# Antibody Fv mutants against a BRCT domain-containing protein

Target sequence: MIVGVQGTSSFDDYKVFLRAMGVALSGMPENDEYFYIYSAGPAKVNAMVMEFVNVSEKGMKSRGKKIKMYKVAPSWIAENFSEINYFAFLSKPSESNSKLVSEAQLNNVEVGIFKY

Starting Fv: VH: QVQLVQSGAEVKKPGASVKVSCKASGYTFTDYLIHWVRQAPGQGLEWMGYIRPSKGITKYNEKFKGKATMTSDTSASTAYMELSSLRSDDTAVYYCARLASKTDQKESYWGQGTTVTVSS VL: DIVMTQSPSTLSASVGDRVTITCKASQSVDYWLAWYQQKPGKAPKLLISDATTLQSGVPSRFSGSGSGTEFTLTISSLQPDDFATYFCQQSWSYPYTFGQGTKLEIK

Modelled complex:
Amino acid sequence: MIVGVQGTSSFDDYKVFLRAMGVALSGMPENDEYFYIYSAGPAKVNAMVMEFVNVSEKGMKSRGKKIKMYKVAPSWIAENFSEINYFAFLSKPSESNSKLVSEAQLNNVEVGIFKY
Amino acid sequence: QVQLVQSGAEVKKPGASVKVSCKASGYTFTDYLIHWVRQAPGQGLEWMGYIRPSKGITKYNEKFKGKATMTSDTSASTAYMELSSLRSDDTAVYYCARLASKTDQKESYWGQGTTVTVSS
Amino acid sequence: DIVMTQSPSTLSASVGDRVTITCKASQSVDYWLAWYQQKPGKAPKLLISDATTLQSGVPSRFSGSGSGTEFTLTISSLQPDDFATYFCQQSWSYPYTFGQGTKLEIK
């Protein structure tokens, strides 16, 4: 399963981030052996993804599954909608969605918008 | 060896159209994006958009939406860019390029450029 | 759109000089920054990718540094072949954007 993630510079709520990961995991097919997260930042969101991967790796391995993070530019998300199974966008309530949200929807990518 | 060879220079009148070709060789054409970049006389470089040949998916710089149409012919390993309703300020050199990607290559390859001149 | 601003716009220098060209991004592009050299009538030539990675066949007198919003191209000892126009380009987000260019001229 390939998950894309982007947040705003002001987003800093790890509990909300974990909810986004929970939604993504709920969509993972049983026969899929990997859960790869392509994170388009910014730095705080990349750090949350790295922490989640580090904490989850042992539990995933015990079930015969791999979890890994890839740090990417937002342009990578835009180029690869056909490969992305789920895209999570994380922001505060007052902030506008990035252009990637509407572009992902137009390319039939499942999108979660998480505002807190 | 990767090579991008573009069609020759064009002289057009205002209101006409032009179609620039970019023939690729030395690699699997459908594996990489083809970008289009313009350079007006004595000016800098301006990204126009890309095509993903494997699926015909395009992305345009909003400035060139409605002006440029990007297509490809995978059987001929050739990308095309058509400019419509030409104006004198469309006079420029137009490049096709395979730009460096962080995922699979750190190199770029550019066509030789196609000069389009629009004059009455 | 991310605006890439180069300085200076024109630089006059002599063979053997150390020259520095700066590129500023209007927002962070992390390390997704390239430097190009362009001579009259020729396509741009990639010198540096990922802010600091020197391309094969490019002389070691060229180097790149920086991340985020501020980047530098340095030529440690200017040679006659180096008189050209230099551009930075970000690949962080679409549309890709170029700096306005720096023309490096012989003094």
């Amino acid at each position: 399963m390939i998950v894309g993630v982007q947040g705003t510079s002001s987003f800093d709520d790890y509990k909300v981030f974990l909810r986004a990961m929970g939604v993504a995991l709920s969509g993972m097919p049983e026969n899929d052996e990997y859960f790869y997260i392509y994170s388009a930042g910014p730095a705080k969101v990349n750090a949350m993804v790295m922490e989640f991967v580090n904490v989850s790796e042992k539990g995933m391995k015990s079930r015969g599954k791999k979890i890994k993070m890839y740090k990417v530019a937002p342009s990578w998300i835009a180029e690869n909608f056909s490969e992305i199974n789920y895209f999570a966008f994380l922001s505060k309530p007052s902030e506008s969605n990035s252009k990637l949200v509407s572009e992902a929807q137009l390319n039939n990518v499942e999108v979660g918008i998480f505002k807190y | 060896q990767v090579q991008l060879v573009q069609s020759g220079a064009e002289v057009k009148k205002p209101g006409a159209s032009v179609k620039v070709s970019c023939k690729a060789s030395g690699y699997t054409f459908t594996d990489y994006l083809i970008h289009w970049v313009r350079q007006a006389p004595g000016q800098g470089l301006e990204w126009m958009g890309y095509i993903r040949p494997s699926k015909g998916i395009t992305k345009y710089n909003e400035k060139f939406k409605g002006k440029a149409t990007m297509t490809s012919d995978t059987s001929a390993s050739t990308a095309y860019m058509e400019l419509s309703s030409l104006r004198s300020d469309d006079t420029a050199v137009y490049y096709c390029a395979r730009l460096a990607s962080k995922t699979d290559q750190k190199e770029s390859y550019w066509g030789q450029g196609t000069t389009v001149t629009v004059s009455s | 759109d991310i605006v890439m601003t180069q300085s200076p716009s024109t630089l006059s220098a002599s063979v053997g000089d150390r020259v520095t060209i700066t590129c500023k991004a209007s927002q962070s592009v992390d390390y997704w920054l390239a430097w190009y050299q362009q001579k009259p009538g020729k396509a741009p030539k990639l010198l540096i990718s990922d802010a600091t990675t020197l391309q094969s066949g490019v002389p070691s007198r060229f180097s790149g540094s920086g991340s985020g919003t501020e980047f530098t191209l340095t030529i440690s000892s200017l040679q006659p072949d180096d008189f050209a126009t230099y551009f930075c380009q970000q690949s962080w987000s679409y549309p890709y954007t170029f700096g306005q260019g720096t023309k490096l001229e012989i003094k």

All structures and outcomes here are a model's predictions, plausible but never measured.

## The light-chain loops

The first mutant, L:W92->L, was computed to bind far more weakly than the starting design. (H: and L: mark the Fv's heavy and light chains, each numbered sequentially; unprefixed residues are the target's.) In CDR-L3, L:W92 had rested against A73 and P74 while its backbone hydrogen-bonded to S75. With leucine, the model could not place the Fv reliably, suggesting that this site needed a flat aromatic ring.

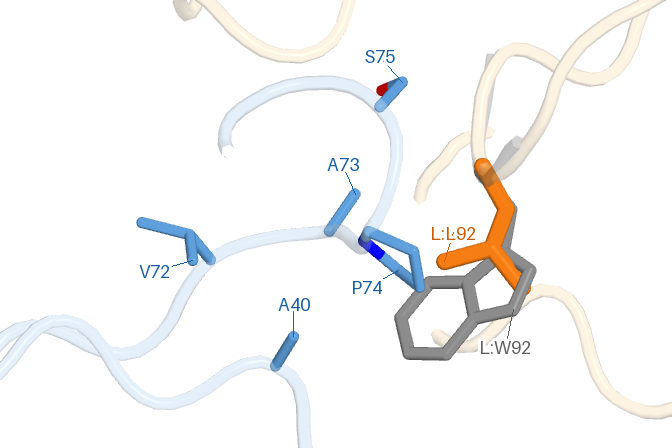
L:W92->L overlaid on the starting pose near A73, P74 and S75, with the old side chain gray, the new one orange and target residues blue. Only one of the repeated predictions is pictured each time, with dashes for its possible hydrogen bonds; the text follows the consensus of the predictions, so the two can differ.

The next mutation was L:D30->T, and the predicted hold was far looser, with no dependable binding geometry. This CDR-L1 aspartate had made no steady contact with the target, so the contacts did not explain the loss.

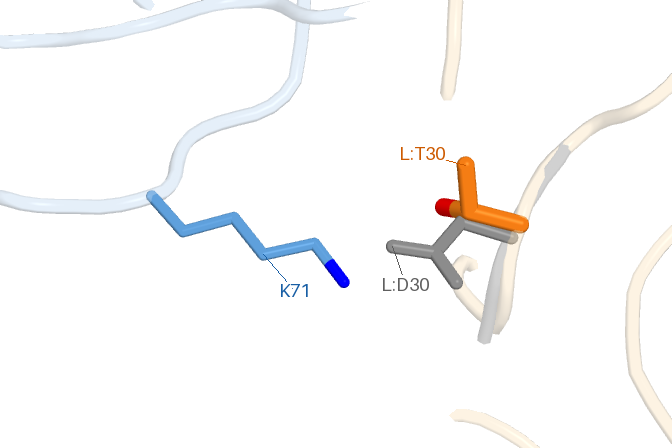
L:D30->T overlaid on the starting pose near K71.

## Around the helix from P74 to S82

The H:L33->V + H:R52->E + H:K102->R mutant was expected to bind far less avidly than the start. H:L33 had packed against E79, H:R52 had hydrogen-bonded to the E79 backbone, and H:K102 had leaned on W76. No convincing complex emerged. A glutamate near E79 may have been repelled, but no mutation could be singled out.

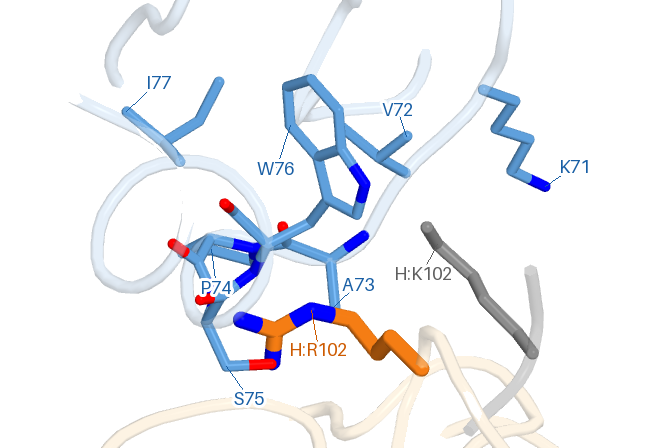
H:K102->R overlaid on the starting pose beside target residues K71 to I77.

For L:W92->Y, the modelled interface bound far better, and this mutant became the current lead. Tyrosine kept the packing against P74 and the backbone-to-backbone hydrogen bond with S75, while the A73 contact and a further bond to S75 dropped out. Set beside leucine, this supported a preference for an aromatic ring, although the contacts did not show why tyrosine beat tryptophan.

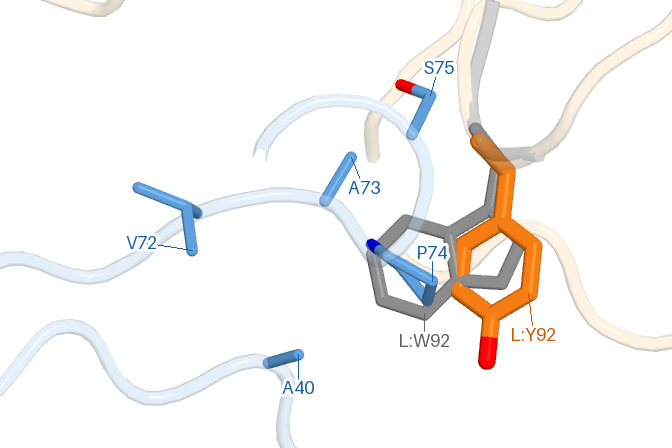
L:W92->Y beside A73, P74 and S75.

Tighter binding was computed for H:S101->R, which was carried forward. The CDR-H3 serine had no lasting partner on the target. Arginine hydrogen-bonded to S75, lay against W76 and formed a salt bridge with E79, so its length and positive charge apparently suited this helix. That seemed to outweigh a lost hydrogen bond between H:K55 and S82.

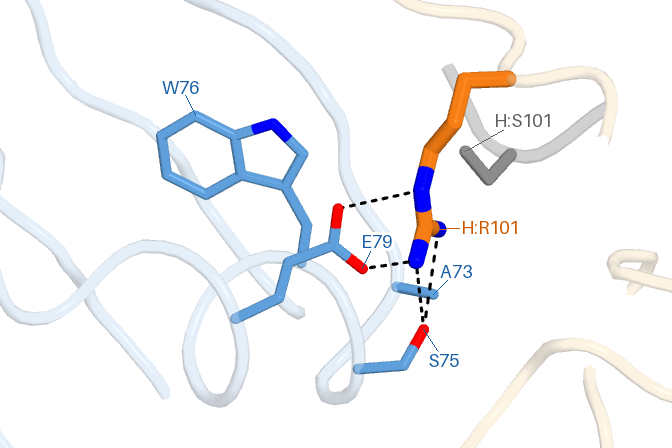
H:S101->R beside S75, W76 and E79.

With H:D104->Y, the predicted hold loosened, and the current lead stood. Tyrosine packed against W76, whereas aspartate had made no persistent contact. An added contact was therefore no guarantee of improvement, and the source of the penalty was unclear.

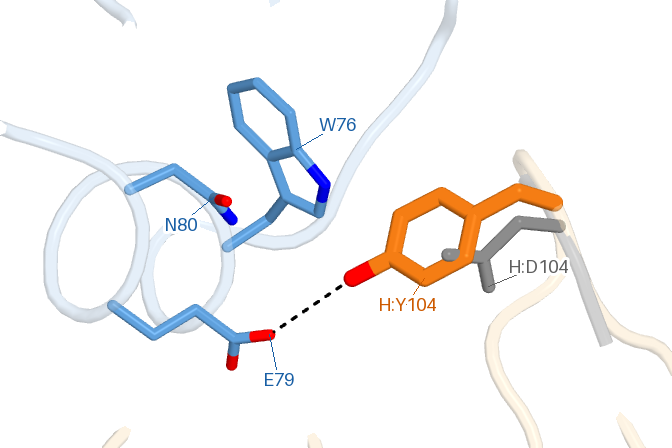
H:D104->Y near W76, E79 and N80.

The H:Y50->R mutant was expected to bind far less avidly than the current lead. The CDR-H2 tyrosine had packed against E79, and with arginine the Fv had no well-defined placement. A positive charge beside an acid can look attractive, but the ring's shape probably mattered more here.

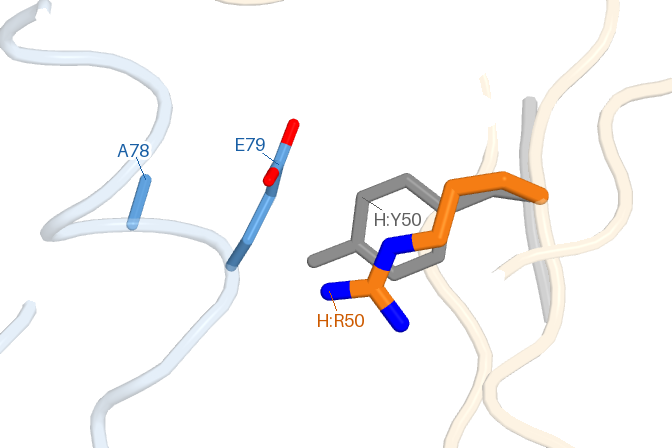
H:Y50->R near A78 and E79.

For H:Y50->E + L:Y31->V + L:S91->R, the modelled interface bound far worse, and its geometry was uncertain. L:Y31 had not engaged the target steadily, but the L:S91 backbone had hydrogen-bonded to S75. Swapping the ring beside E79 for an acid, or crowding S75 with arginine, could each have contributed.

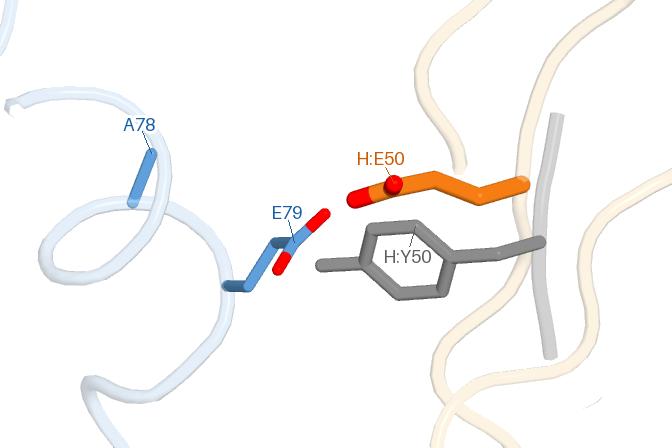
H:Y50->E near A78 and E79.

## CDR-L3 and the neighboring heavy-chain loops

Far weaker binding was computed for H:K55->R + L:Y92->L + L:S93->D. In the current lead, H:K55 touched S82 and formed a salt bridge with E83, L:Y92 engaged P74 and S75, and L:S93 only grazed S75. The mutant gave no trustworthy complex. Leucine at L:92 was a likely cause, given its earlier result alone, though the other mutations may have played a part.

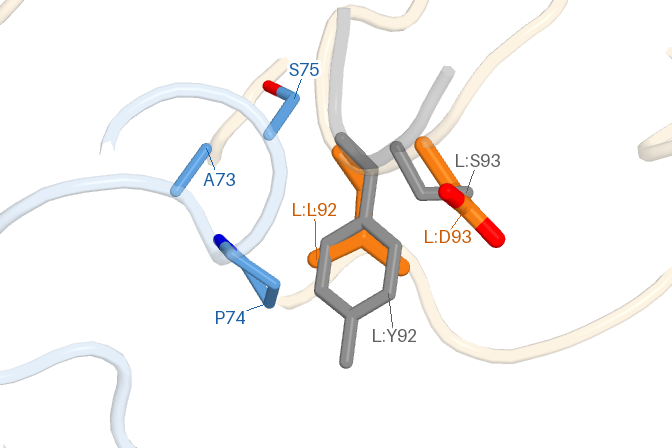
L:Y92->L + L:S93->D near A73, P74 and S75.

The mutation L:S93->E tightened the predicted hold and joined the current lead. Where serine had merely brushed S75, glutamate formed a salt bridge with K99, plausibly adding an anchor outside the central helix. Elsewhere, H:K55 regained its hydrogen bond to S82, and L:Y94 lost its packing against A78.

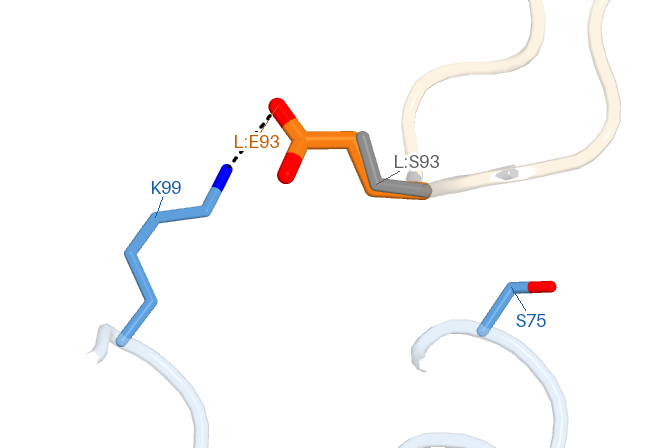
L:S93->E with S75 and K99.

The H:Y50->D + H:T103->S + L:S91->V mutant was expected to bind far less avidly, and the model could not settle on an arrangement. The original residues had packed against E79 (H:Y50) and hydrogen-bonded to W76 (H:T103) and S75 (the L:S91 backbone). The effects could not be separated, but every mutant lacking H:Y50 had fared badly.

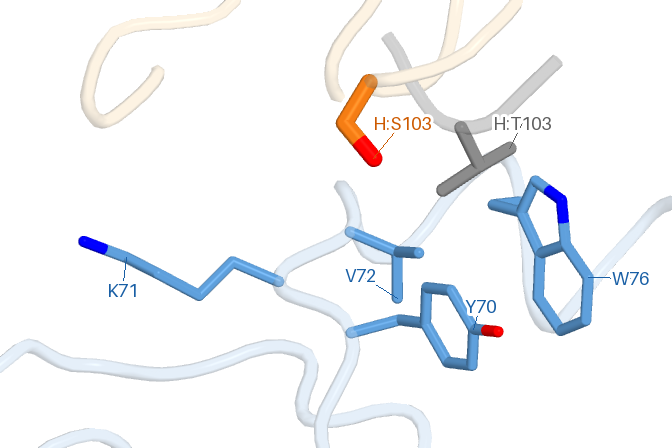
H:T103->S overlaid on the current lead's pose near Y70, K71, V72 and W76.

For L:Y94->H, the modelled interface bound better, and histidine was kept. Like tyrosine, it packed against S75 and hydrogen-bonded to E79. It also packed against E79, and its backbone hydrogen-bonded to K99. Nearby, L:Y96 gained contact with S75 and a hydrogen bond to E79. The smaller polar ring may have seated the loop better, offsetting the loss of the salt bridges from H:K55 to E83 and from L:E93 to K99.

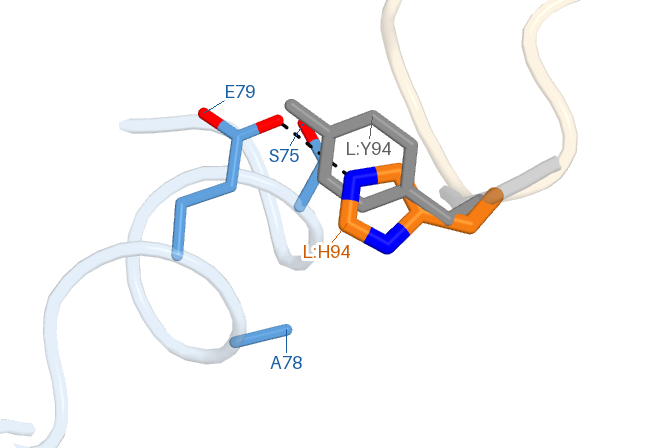
L:Y94->H beside S75, A78 and E79.

## CDR-H3 and the target's strands

Tighter binding was computed for H:K102->H + H:T103->P + H:D104->Y, which became the current lead. H:K102 and H:D104 had lacked steady contacts in the preceding lead. Now H:H102 hydrogen-bonded to the K71 backbone, while H:Y104 packed against Y38 and Y70 and hydrogen-bonded to Y38. Proline replaced threonine's Y38 contact and W76 hydrogen bond with packing against Y70 and W76.

H:D104->Y alone had been unfavorable in an earlier lead, where its ring met W76. Proline may have reshaped the loop and steered that ring toward the strands, but the gain could only be assigned to the mutations together.

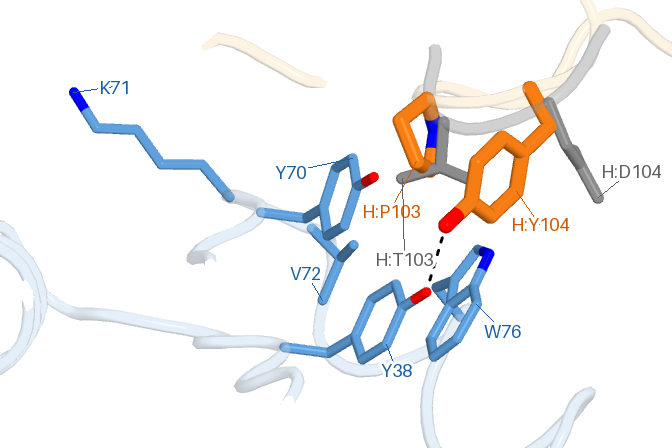
H:T103->P + H:D104->Y with Y38, Y70, K71 and W76.

## The edge at K99

After L:E93->D, the predicted hold was about the same, so glutamate stayed. Its salt bridge with K99 had reappeared in the current lead, and aspartate made the same pairing. Charge seemed to matter more than length here.

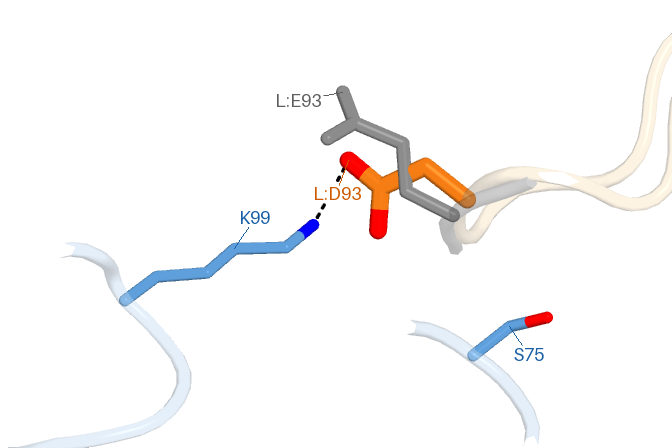
L:E93->D with S75 and K99.

## What the target wants from a binder

The best design of the series combined L:W92->Y + L:S93->E + L:Y94->H + H:S101->R + H:K102->H + H:T103->P + H:D104->Y, and was predicted to bind far better than the start.

Final Fv: VH: QVQLVQSGAEVKKPGASVKVSCKASGYTFTDYLIHWVRQAPGQGLEWMGYIRPSKGITKYNEKFKGKATMTSDTSASTAYMELSSLRSDDTAVYYCARLARHPYQKESYWGQGTTVTVSS VL: DIVMTQSPSTLSASVGDRVTITCKASQSVDYWLAWYQQKPGKAPKLLISDATTLQSGVPSRFSGSGSGTEFTLTISSLQPDDFATYFCQQSYEHPYTFGQGTKLEIK

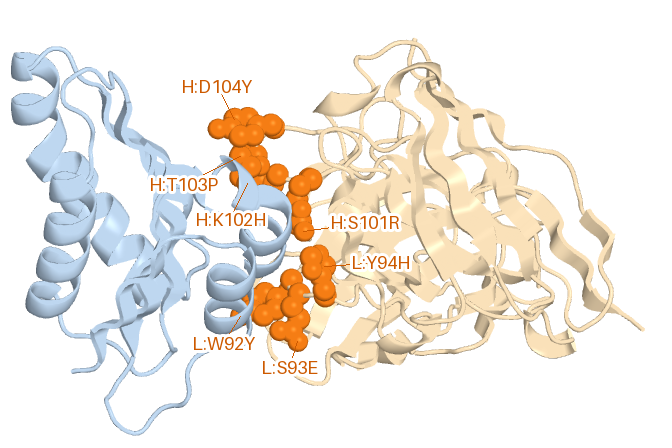
The final complex, with the target pale blue, the Fv pale orange and side chains that differ from the start as orange spheres.

The predictions favored a binder centered on the helix bearing P74, S75, W76 and E79. On the light chain, that meant an aromatic ring at L:92 against P74, preferably tyrosine, and backbone hydrogen bonds from L:91 and L:92 to S75. Around E79, it meant packing from H:L33 and H:Y50, hydrogen bonds from H:R52, L:Y96 and a compact histidine at L:94, and a long, positive arginine at H:101.

At the edges, the predictions favored either acid at L:93 facing K99, and histidine, proline and tyrosine together at H:102 to H:104, reaching Y38, Y70 and K71.

They disfavored leucine at L:92, threonine at L:30, charged replacements for H:Y50, and tyrosine at H:104 without its neighboring mutations. An acid at H:52 and bulkier residues at L:91 were also suspect, although these were tried only alongside other mutations.